# A Minibinder Against an Archaeal Nucleotide Pyrophosphohydrolase

The target is a nucleotide pyrophosphohydrolase from Archaea, and the binder is a helical protein of 75 residues. All structures and outcomes here are computed predictions, and none is an experimental measurement.

Target sequence: MFEEGYWSPLSMLASIVEEIGEVSREINALEGYKIKKKGVDTNYKKNIGMELGDLIFSIICLANYYDIDLEENFELILKKYENRDMNRWTKKK

Starting binder: MSPSEQLRELKSKMKETLEENKDSEDLEEVMEKFVDIYFDFVDEYEPSDEVKAYGNIILFSLMTIWAYRFMKRNN

The two are predicted to dock like this:
Amino acid sequence: MFEEGYWSPLSMLASIVEEIGEVSREINALEGYKIKKKGVDTNYKKNIGMELGDLIFSIICLANYYDIDLEENFELILKKYENRDMNRWTKKK
Amino acid sequence: MSPSEQLRELKSKMKETLEENKDSEDLEEVMEKFVDIYFDFVDEYEPSDEVKAYGNIILFSLMTIWAYRFMKRNN
């Protein structure tokens, strides 16, 4: 899937899967250290940011192919999980 | 501070970052700013894996909203 020209939905999905792998490797390396305070390795935050950016770009391309409004969808997702979060950790005692 | 209050604080800081960078042309710099806020949250509160999962949803959602707006204004 390295030919220039067209990006099919399946090619965009394949890119998303690859980019999830890149993010996962960075997170696993970082979380493998038992560090309460991250010694500032400014490269890990930049590297994770770049990998997340690539992932998000591919997701937006897929959403745009289907004419999906990601802004509206993610606003709803944030509200949905905020409600679940409050119910999970709100002490009634 | 409860996990709910921790997550609300995280969301507030990321919404502030979204607004402060609404006109930025530097996607990598903005992504790094969001990531910085998330790891500061992890360092400060040492949240459980479950709380981190909610934090990741907040992080990803607001990064995506910013990137979506960025791509729209550059198209």

The site is largely helical. Its hydrophobic middle includes the target's Ile56, Phe74 and Leu78, with Lys45 on one flank and Asp85, Arg88 and Trp89 on another. Each step swaps binder residues in the parent sequence, the best design so far. The residues they contact always belong to the target.

## Step 1: Positions 28 and 71

Tyrosine takes the place of Glu28 in helix 2, which touches the target's Met50, and valine that of Met71 in helix 3, which touches Phe57 and Ile60. Should these swaps be adopted, the target is predicted to be held more tightly, and both are carried forward.

Val71 keeps the methionine's partners, while Tyr28 adds a hydrogen bond to the target's Asp54. A neutral donor plausibly suits that carboxylate better than another acid does.

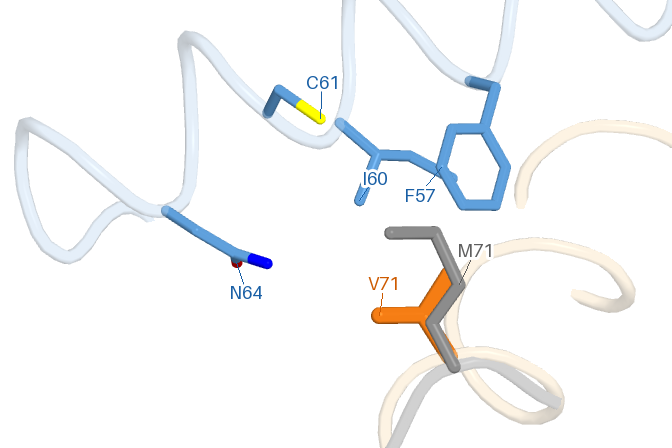
Valine (new, orange) in place of Met71 (old, gray), near the target's Phe57 and Ile60 (blue). These views use one predicted model apiece and draw its polar contacts as dashes; the text goes by what most predictions agree on, which may be fewer bonds.

## Step 2: Positions 50 and 54

In helix 3, tyrosine replaces Glu50, salt-bridged to the target's Arg88, and leucine replaces Tyr54, which lies against Tyr81, Arg84, Asp85, Arg88 and Trp89. Relative to the parent sequence, the pair is predicted to strongly disfavor complex formation.

Neither new residue reaches Arg88, and leaving that charge without their support may be the cost.

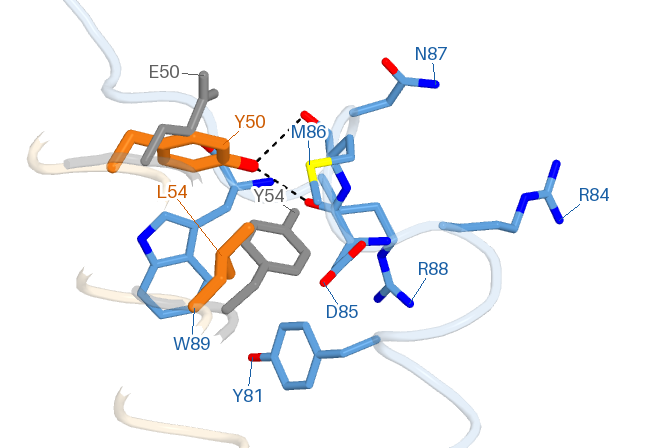
Leucine at 54 and tyrosine at 50, with the target's Tyr81, Asp85, Arg88 and Trp89.

## Step 3: Positions 67 and 68

Methionine replaces Ala67, which grazes the target's Ile56 and Ile60, and lysine replaces Tyr68, which rests on Ile60, Asp69, Leu70 and Glu71. The predicted effect on binding is a large reduction.

No reliable arrangement of the complex emerges, so contacts cannot explain the loss.

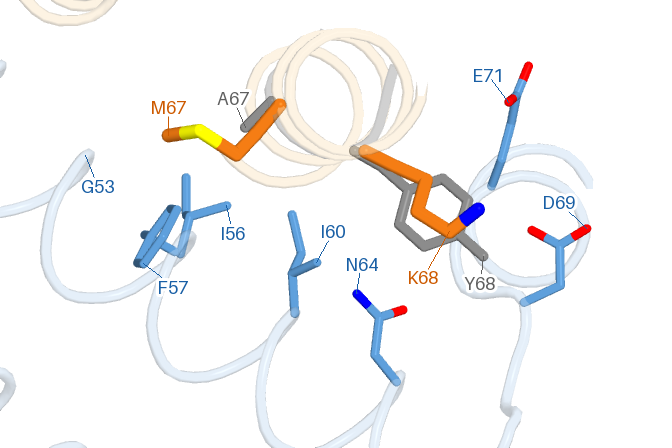
Lysine at 68 and methionine at 67, with the target's Ile56, Ile60, Asp69 and Glu71.

## Step 4: Positions 39 and 50

Isoleucine replaces Phe39, which covers the target's Tyr44, Lys45 and Ile48, and lysine replaces Glu50, the partner of Arg88. When these swaps are introduced, predicted binding is greatly weakened.

Ile39 reaches only Lys45, and Lys50 touches Trp89 with no salt bridge. Lost aromatic coverage and the charge reversal could both contribute.

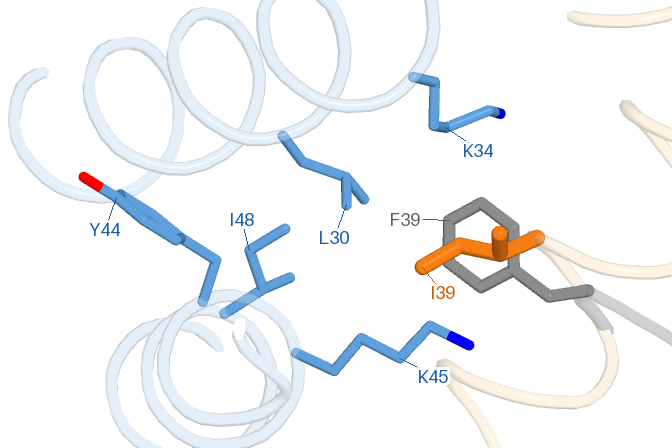
Isoleucine in place of Phe39, with the target's Tyr44, Lys45 and Ile48.

## Step 5: Positions 31, 63, 64 and 71

Aspartate replaces Met31, which lies over the target's Gly49 and Gly53. Tryptophan replaces Met63 (against Leu52 and Ile56), methionine Thr64 (against Ile56 and Phe74), and leucine Val71 (against Phe57 and Ile60). When this set is modeled, the complex is severely destabilized.

The binder's placement becomes uncertain. Burying a charge and crowding the hydrophobic middle are both possible causes.

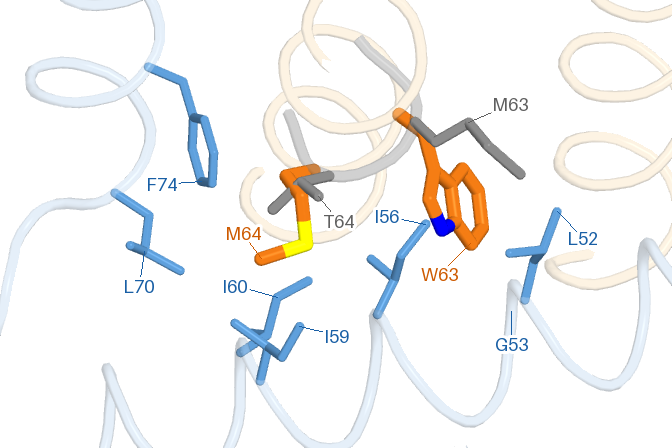
Methionine at 64 and tryptophan at 63, with the target's Leu52, Ile56 and Phe74.

## Step 6: Positions 28 and 64

Arginine replaces Tyr28, hydrogen-bonded to the target's Asp54, and valine replaces Thr64, beside Ile56 and Phe74. Should these swaps be adopted, the target is expected to be held far more weakly.

No dependable structure results. Valine is about the size of threonine, so bulk at 64 is an unlikely explanation.

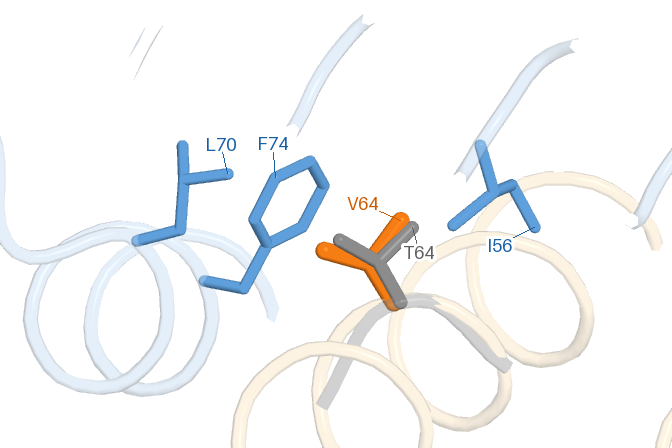
Valine in place of Thr64, with the target's Ile56, Leu70 and Phe74.

## Step 7: Positions 4, 36, 50 and 64

Tyrosine replaces Ser4 in helix 1, hydrogen-bonded to the backbone of the target's Asp85. Glutamine replaces Asp36 and tryptophan Glu50, the salt-bridge partners of Lys45 and Arg88, and leucine replaces Thr64, beside Ile56 and Phe74. Relative to the parent sequence, the set strongly disfavors the modeled complex.

The binder finds no clear position. The missing acids may matter, but no swap can be singled out.

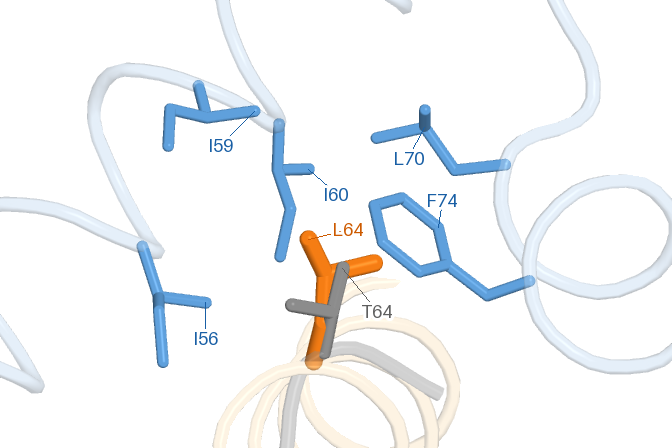
Leucine in place of Thr64, with the target's Ile56, Leu70 and Phe74.

## Step 8: Positions 11 and 32

Tyrosines replace Lys11, salt-bridged to the target's Glu82, and Glu32, which touches Lys46. The predicted effect on binding is a reduction.

Tyr11 meets Leu78, and Tyr32 lies along Lys45 and Lys46. These contacts apparently do not repay the lost charge complementarity.

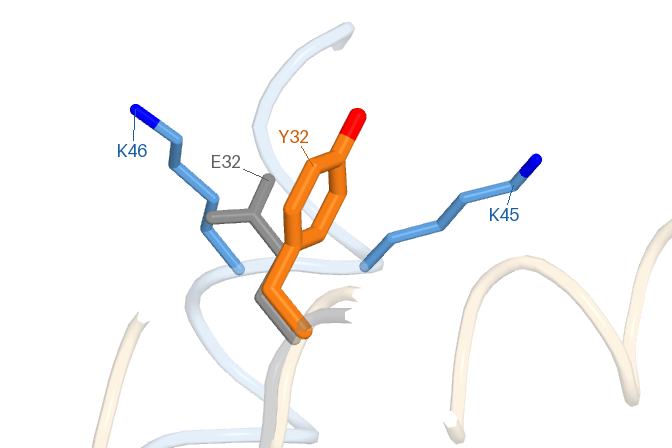
Tyrosine in place of Glu32, with the target's Lys45 and Lys46.

## Step 9: Positions 35 and 60

Alanine replaces Val35, against the target's Lys45 and Ile48, and tryptophan replaces Phe60, against Ile56 and Phe74. When the pair is introduced, predicted binding is sharply weakened.

The complex cannot be modeled with confidence. Alanine may leave a gap, and tryptophan may fit poorly where phenylalanine sat.

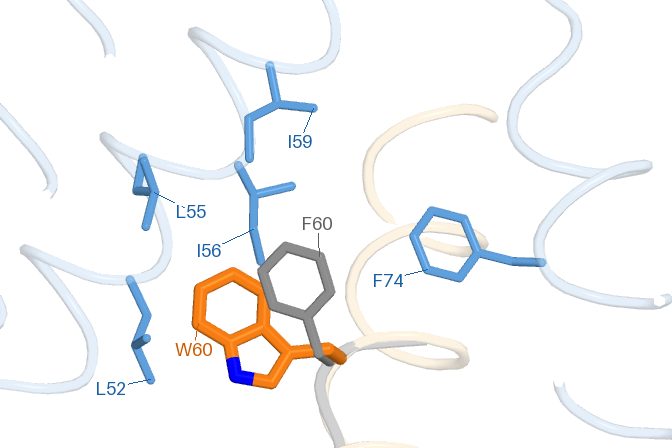
Tryptophan in place of Phe60, with the target's Leu52, Ile56 and Phe74.

## Step 10: Positions 27 and 40

In helix 2, phenylalanine replaces Leu27, which only brushes the target's Gly53 and Phe57, and glycine replaces Asp40, salt-bridged to Lys45. When these swaps are modeled, the complex is stabilized, and both join the parent sequence.

Phe27 settles on Gly53, while Gly40 makes no lasting contact. A glycine leaves the target's helix exposed to a flat ring, which may outweigh the lost salt bridge.

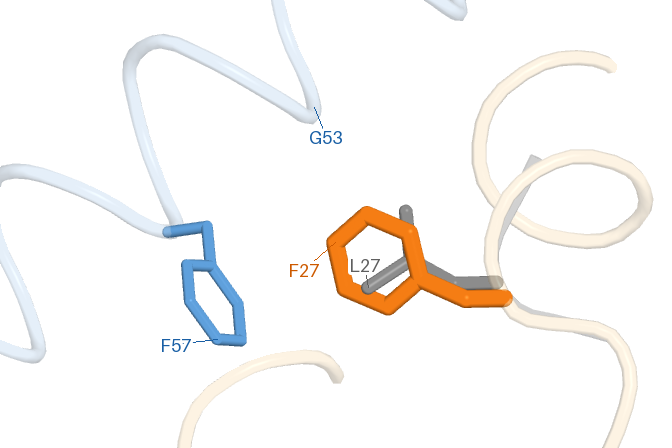
Phenylalanine in place of Leu27, with the target's Gly53 and Phe57.

## Step 11: Positions 4 and 54

Glycine replaces Ser4, hydrogen-bonded to the target's Asp85, and aspartate replaces Tyr54, which touches Tyr81 and Asp85 and hydrogen-bonds to Trp89. Should these swaps be adopted, the target is predicted to be held about equally tightly, so the parent sequence stays.

Gly4 makes little contact. The binder's Asp54 keeps the bond to Trp89 and pairs with Arg84 and Arg88, gains perhaps offset by the like charge of Asp85.

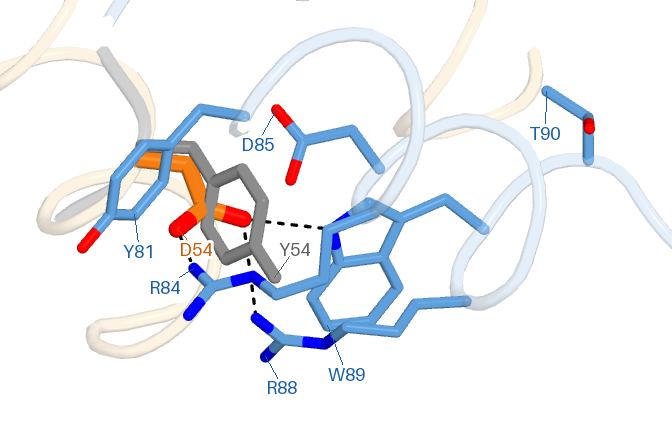
Aspartate in place of Tyr54, with the target's Arg84, Asp85, Arg88 and Trp89.

## Step 12: Positions 31 and 69

Leucine replaces Met31, over the target's Gly49 and Gly53, and histidine replaces Arg69, salt-bridged to Glu71. Relative to the parent sequence, the pair is predicted to strongly disfavor complex formation.

Leu31 misses Gly49, and His69 offers Glu71 a hydrogen bond instead of an ion pair. Reach and charge both seem to count.

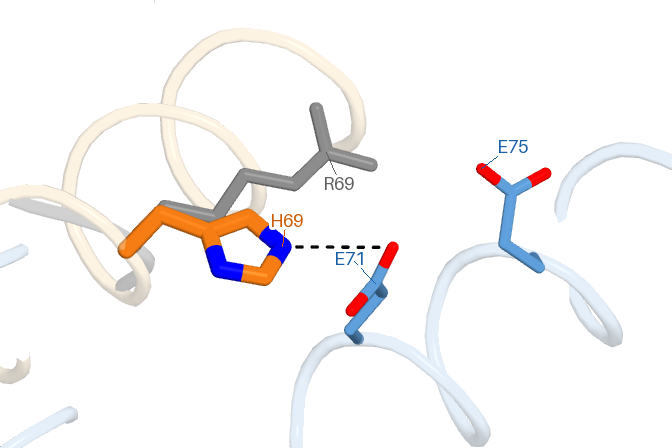
Histidine in place of Arg69, with the target's Glu71 and Glu75.

## Step 13: Positions 27, 58, 59 and 68

Arginine replaces Phe27 (on the target's Gly53), methionine Ile58 (on Leu78), and valine Leu59 (grazing Leu52). Phenylalanine replaces Tyr68, which hydrogen-bonds to the backbone of the target's Ile68. The computed effect on binding is a large reduction.

Arg27 shifts to Phe57, Met58 adds Met86, and Val59 loses touch. Phe68 keeps its packing but not the hydrogen bond. Losing that bond or uncovering Gly53 may be responsible.

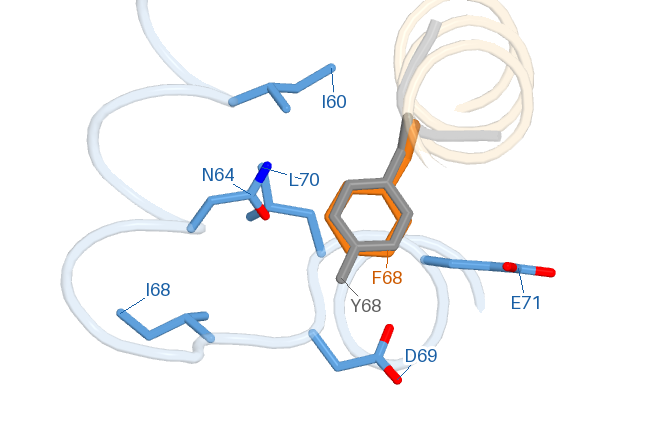
Phenylalanine in place of Tyr68, with the target's Ile60, Ile68, Asp69 and Glu71.

## Step 14: Positions 27 and 39

Isoleucine replaces Phe27, on the target's Gly53, and proline replaces Phe39, against Leu30, Tyr44, Lys45 and Ile48. When the pair is introduced, predicted binding is greatly weakened.

No trustworthy complex emerges. Both rings are gone, and proline, lacking a backbone NH, probably distorts helix 2.

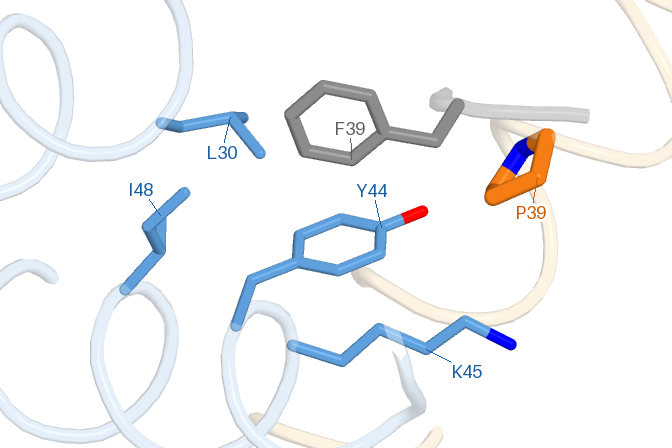
Proline in place of Phe39, with the target's Leu30, Tyr44, Lys45 and Ile48.

## Step 15: Positions 8 and 32

Tryptophan replaces Arg8, which skims the target's Met86, and lysine replaces Glu32, against Lys45 and Lys46. When these swaps are modeled, the complex is heavily destabilized.

Trp8 finds no stable partner, Lys32 touches only Lys46, and the binder's Asp36 no longer lies against Lys45. Repulsion among the lysines is a likely contributor.

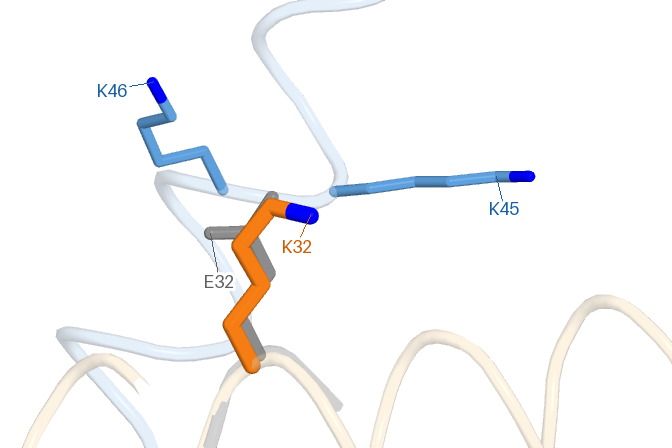
Lysine in place of Glu32, with the target's Lys45 and Lys46.

## Step 16: Positions 7 and 61

Tyrosine replaces Leu7, lightly touching the target's Asp85, and threonine replaces Ser61, against Phe74 and Leu78. Should these swaps be adopted, the target is expected to be held far more weakly.

Tyr7 reaches Met86 and Thr61 keeps the serine's partners. Minor shifts elsewhere do little to explain so large a loss.

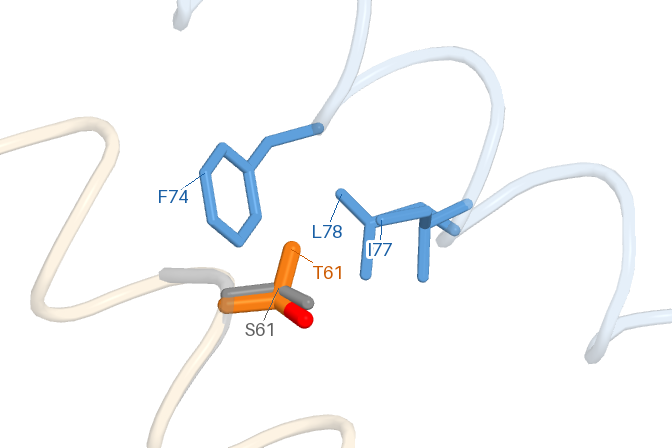
Threonine in place of Ser61, with the target's Phe74, Ile77 and Leu78.

## Step 17: Positions 4, 28, 31 and 64

Asparagine replaces Ser4 and leucine Tyr28, hydrogen-bonded to the target's Asp85 and Asp54 respectively. Threonine replaces Met31, over Gly49 and Gly53, and lysine replaces Thr64, beside Ile56 and Phe74. Relative to the parent sequence, the set strongly disfavors the modeled complex.

The binder's position is unresolved. A lysine buried among hydrophobic residues is one suspect among several.

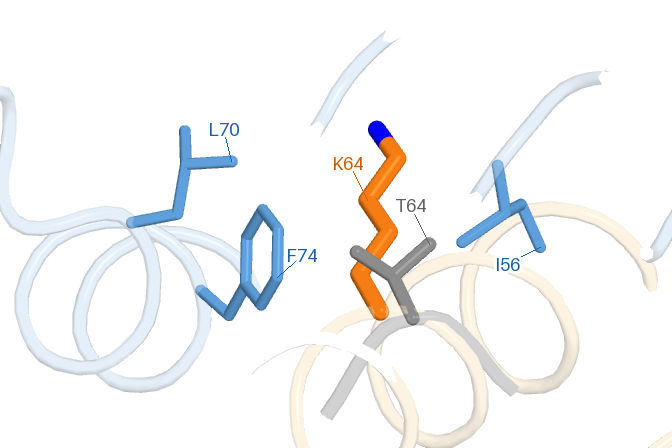
Lysine in place of Thr64, with the target's Ile56, Leu70 and Phe74.

## Step 18: Positions 3, 4, 54 and 68

Phenylalanine replaces Pro3, which has no regular contact, and glycine replaces Ser4, bonded to the target's Asp85. Aspartates replace Tyr54, against Tyr81, Asp85 and Trp89, and Tyr68, against Ile60, Asp69, Leu70 and Glu71. The predicted effect on binding is an improvement, and all four swaps are kept.

Phe3 lies against Trp89, and the binder's Asp54 pairs with Arg88. Despite acidic neighbors, Asp68 hydrogen-bonds to the backbone of the target's Leu70 and Glu71, while the binder's Lys72 gains salt bridges to Asp69 and Glu71. Since the swaps at 4 and 54 are neutral together in step 11, the gain probably involves Phe3, Asp68 or both.

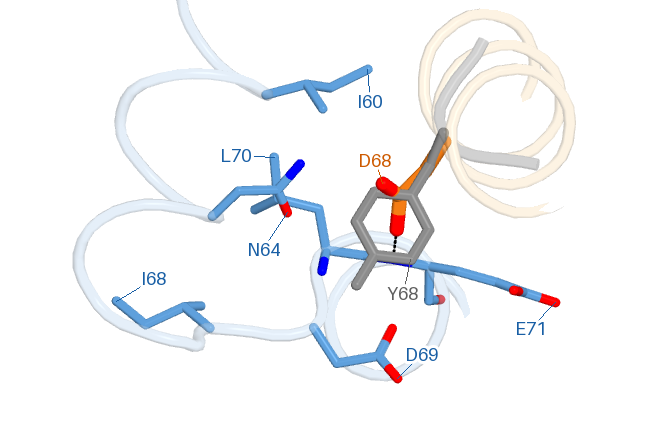
Aspartate in place of Tyr68, with the target's Asp69, Leu70 and Glu71.

## Step 19: Positions 60 and 69

Tyrosine replaces Phe60, against the target's Ile56 and Phe74, and aspartate replaces Arg69, salt-bridged to Glu71 and Glu75. When the pair is introduced, predicted binding is sharply weakened.

Tyr60 moves to Leu52, and the new aspartate faces the like charge of Glu71. Both displaced packing and repulsion probably contribute.

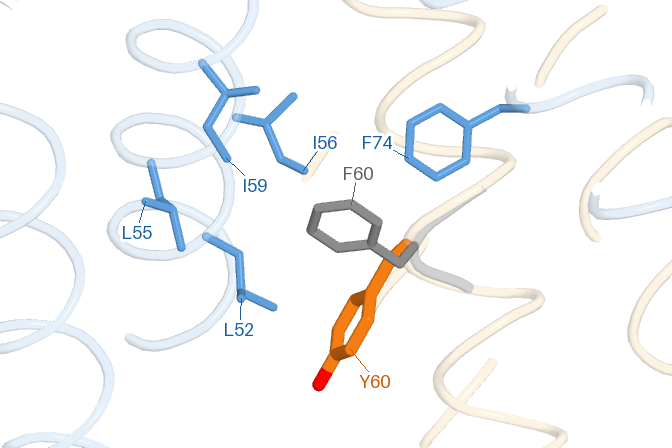
Tyrosine in place of Phe60, with the target's Leu52, Ile56 and Phe74.

## What the Target Wants

The best design comes from step 18 and also carries the swaps of steps 1 and 10. Its interface is modeled with confidence, and it is predicted to bind far better than the starting binder.

Final binder: MSFGEQLRELKSKMKETLEENKDSEDFYEVMEKFVDIYFGFVDEYEPSDEVKADGNIILFSLMTIWADRFVKRNN

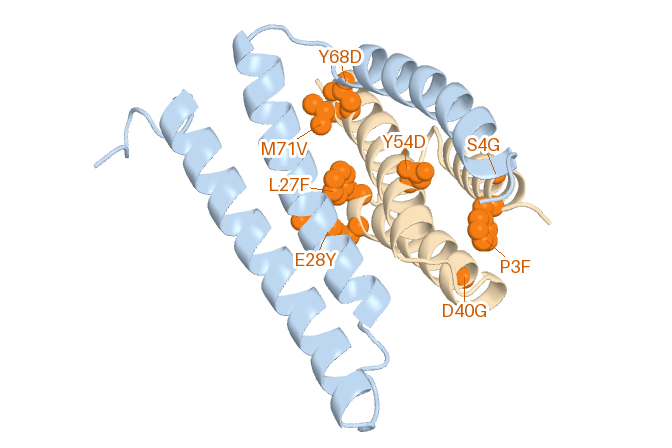
The final complex, with the target pale blue, the binder pale orange, and side chains that differ from the start as orange spheres.

Because swaps come in groups, preferences at single positions are inferences. The predictions favor keeping the binder's Phe60, Ser61, Met63 and Thr64 against the target's hydrophobic middle. Along helix 2 they favor Phe27 and Met31 over the target's glycines, Tyr28 bonded to its Asp54, and Val35 and Phe39 against its Ile48. An aromatic ring at binder position 3 appears to suit the target's Trp89.

Around this core, the predictions favor complementary charge: acids at binder positions 32 and 36 near the target's Lys45 and Lys46, acids at 50 and 54 near its Arg88, and bases at 11, 69 and 72 facing its carboxylates. Position 68 seems to need a hydrogen bond to the target's backbone, which aspartate supplies.

The changes to avoid, on these predictions, are reversing those charges, putting proline in helix 2, and altering the central side chains. Even conservative swaps at binder positions 31, 60, 61 and 64 appear only in designs predicted to bind far more weakly.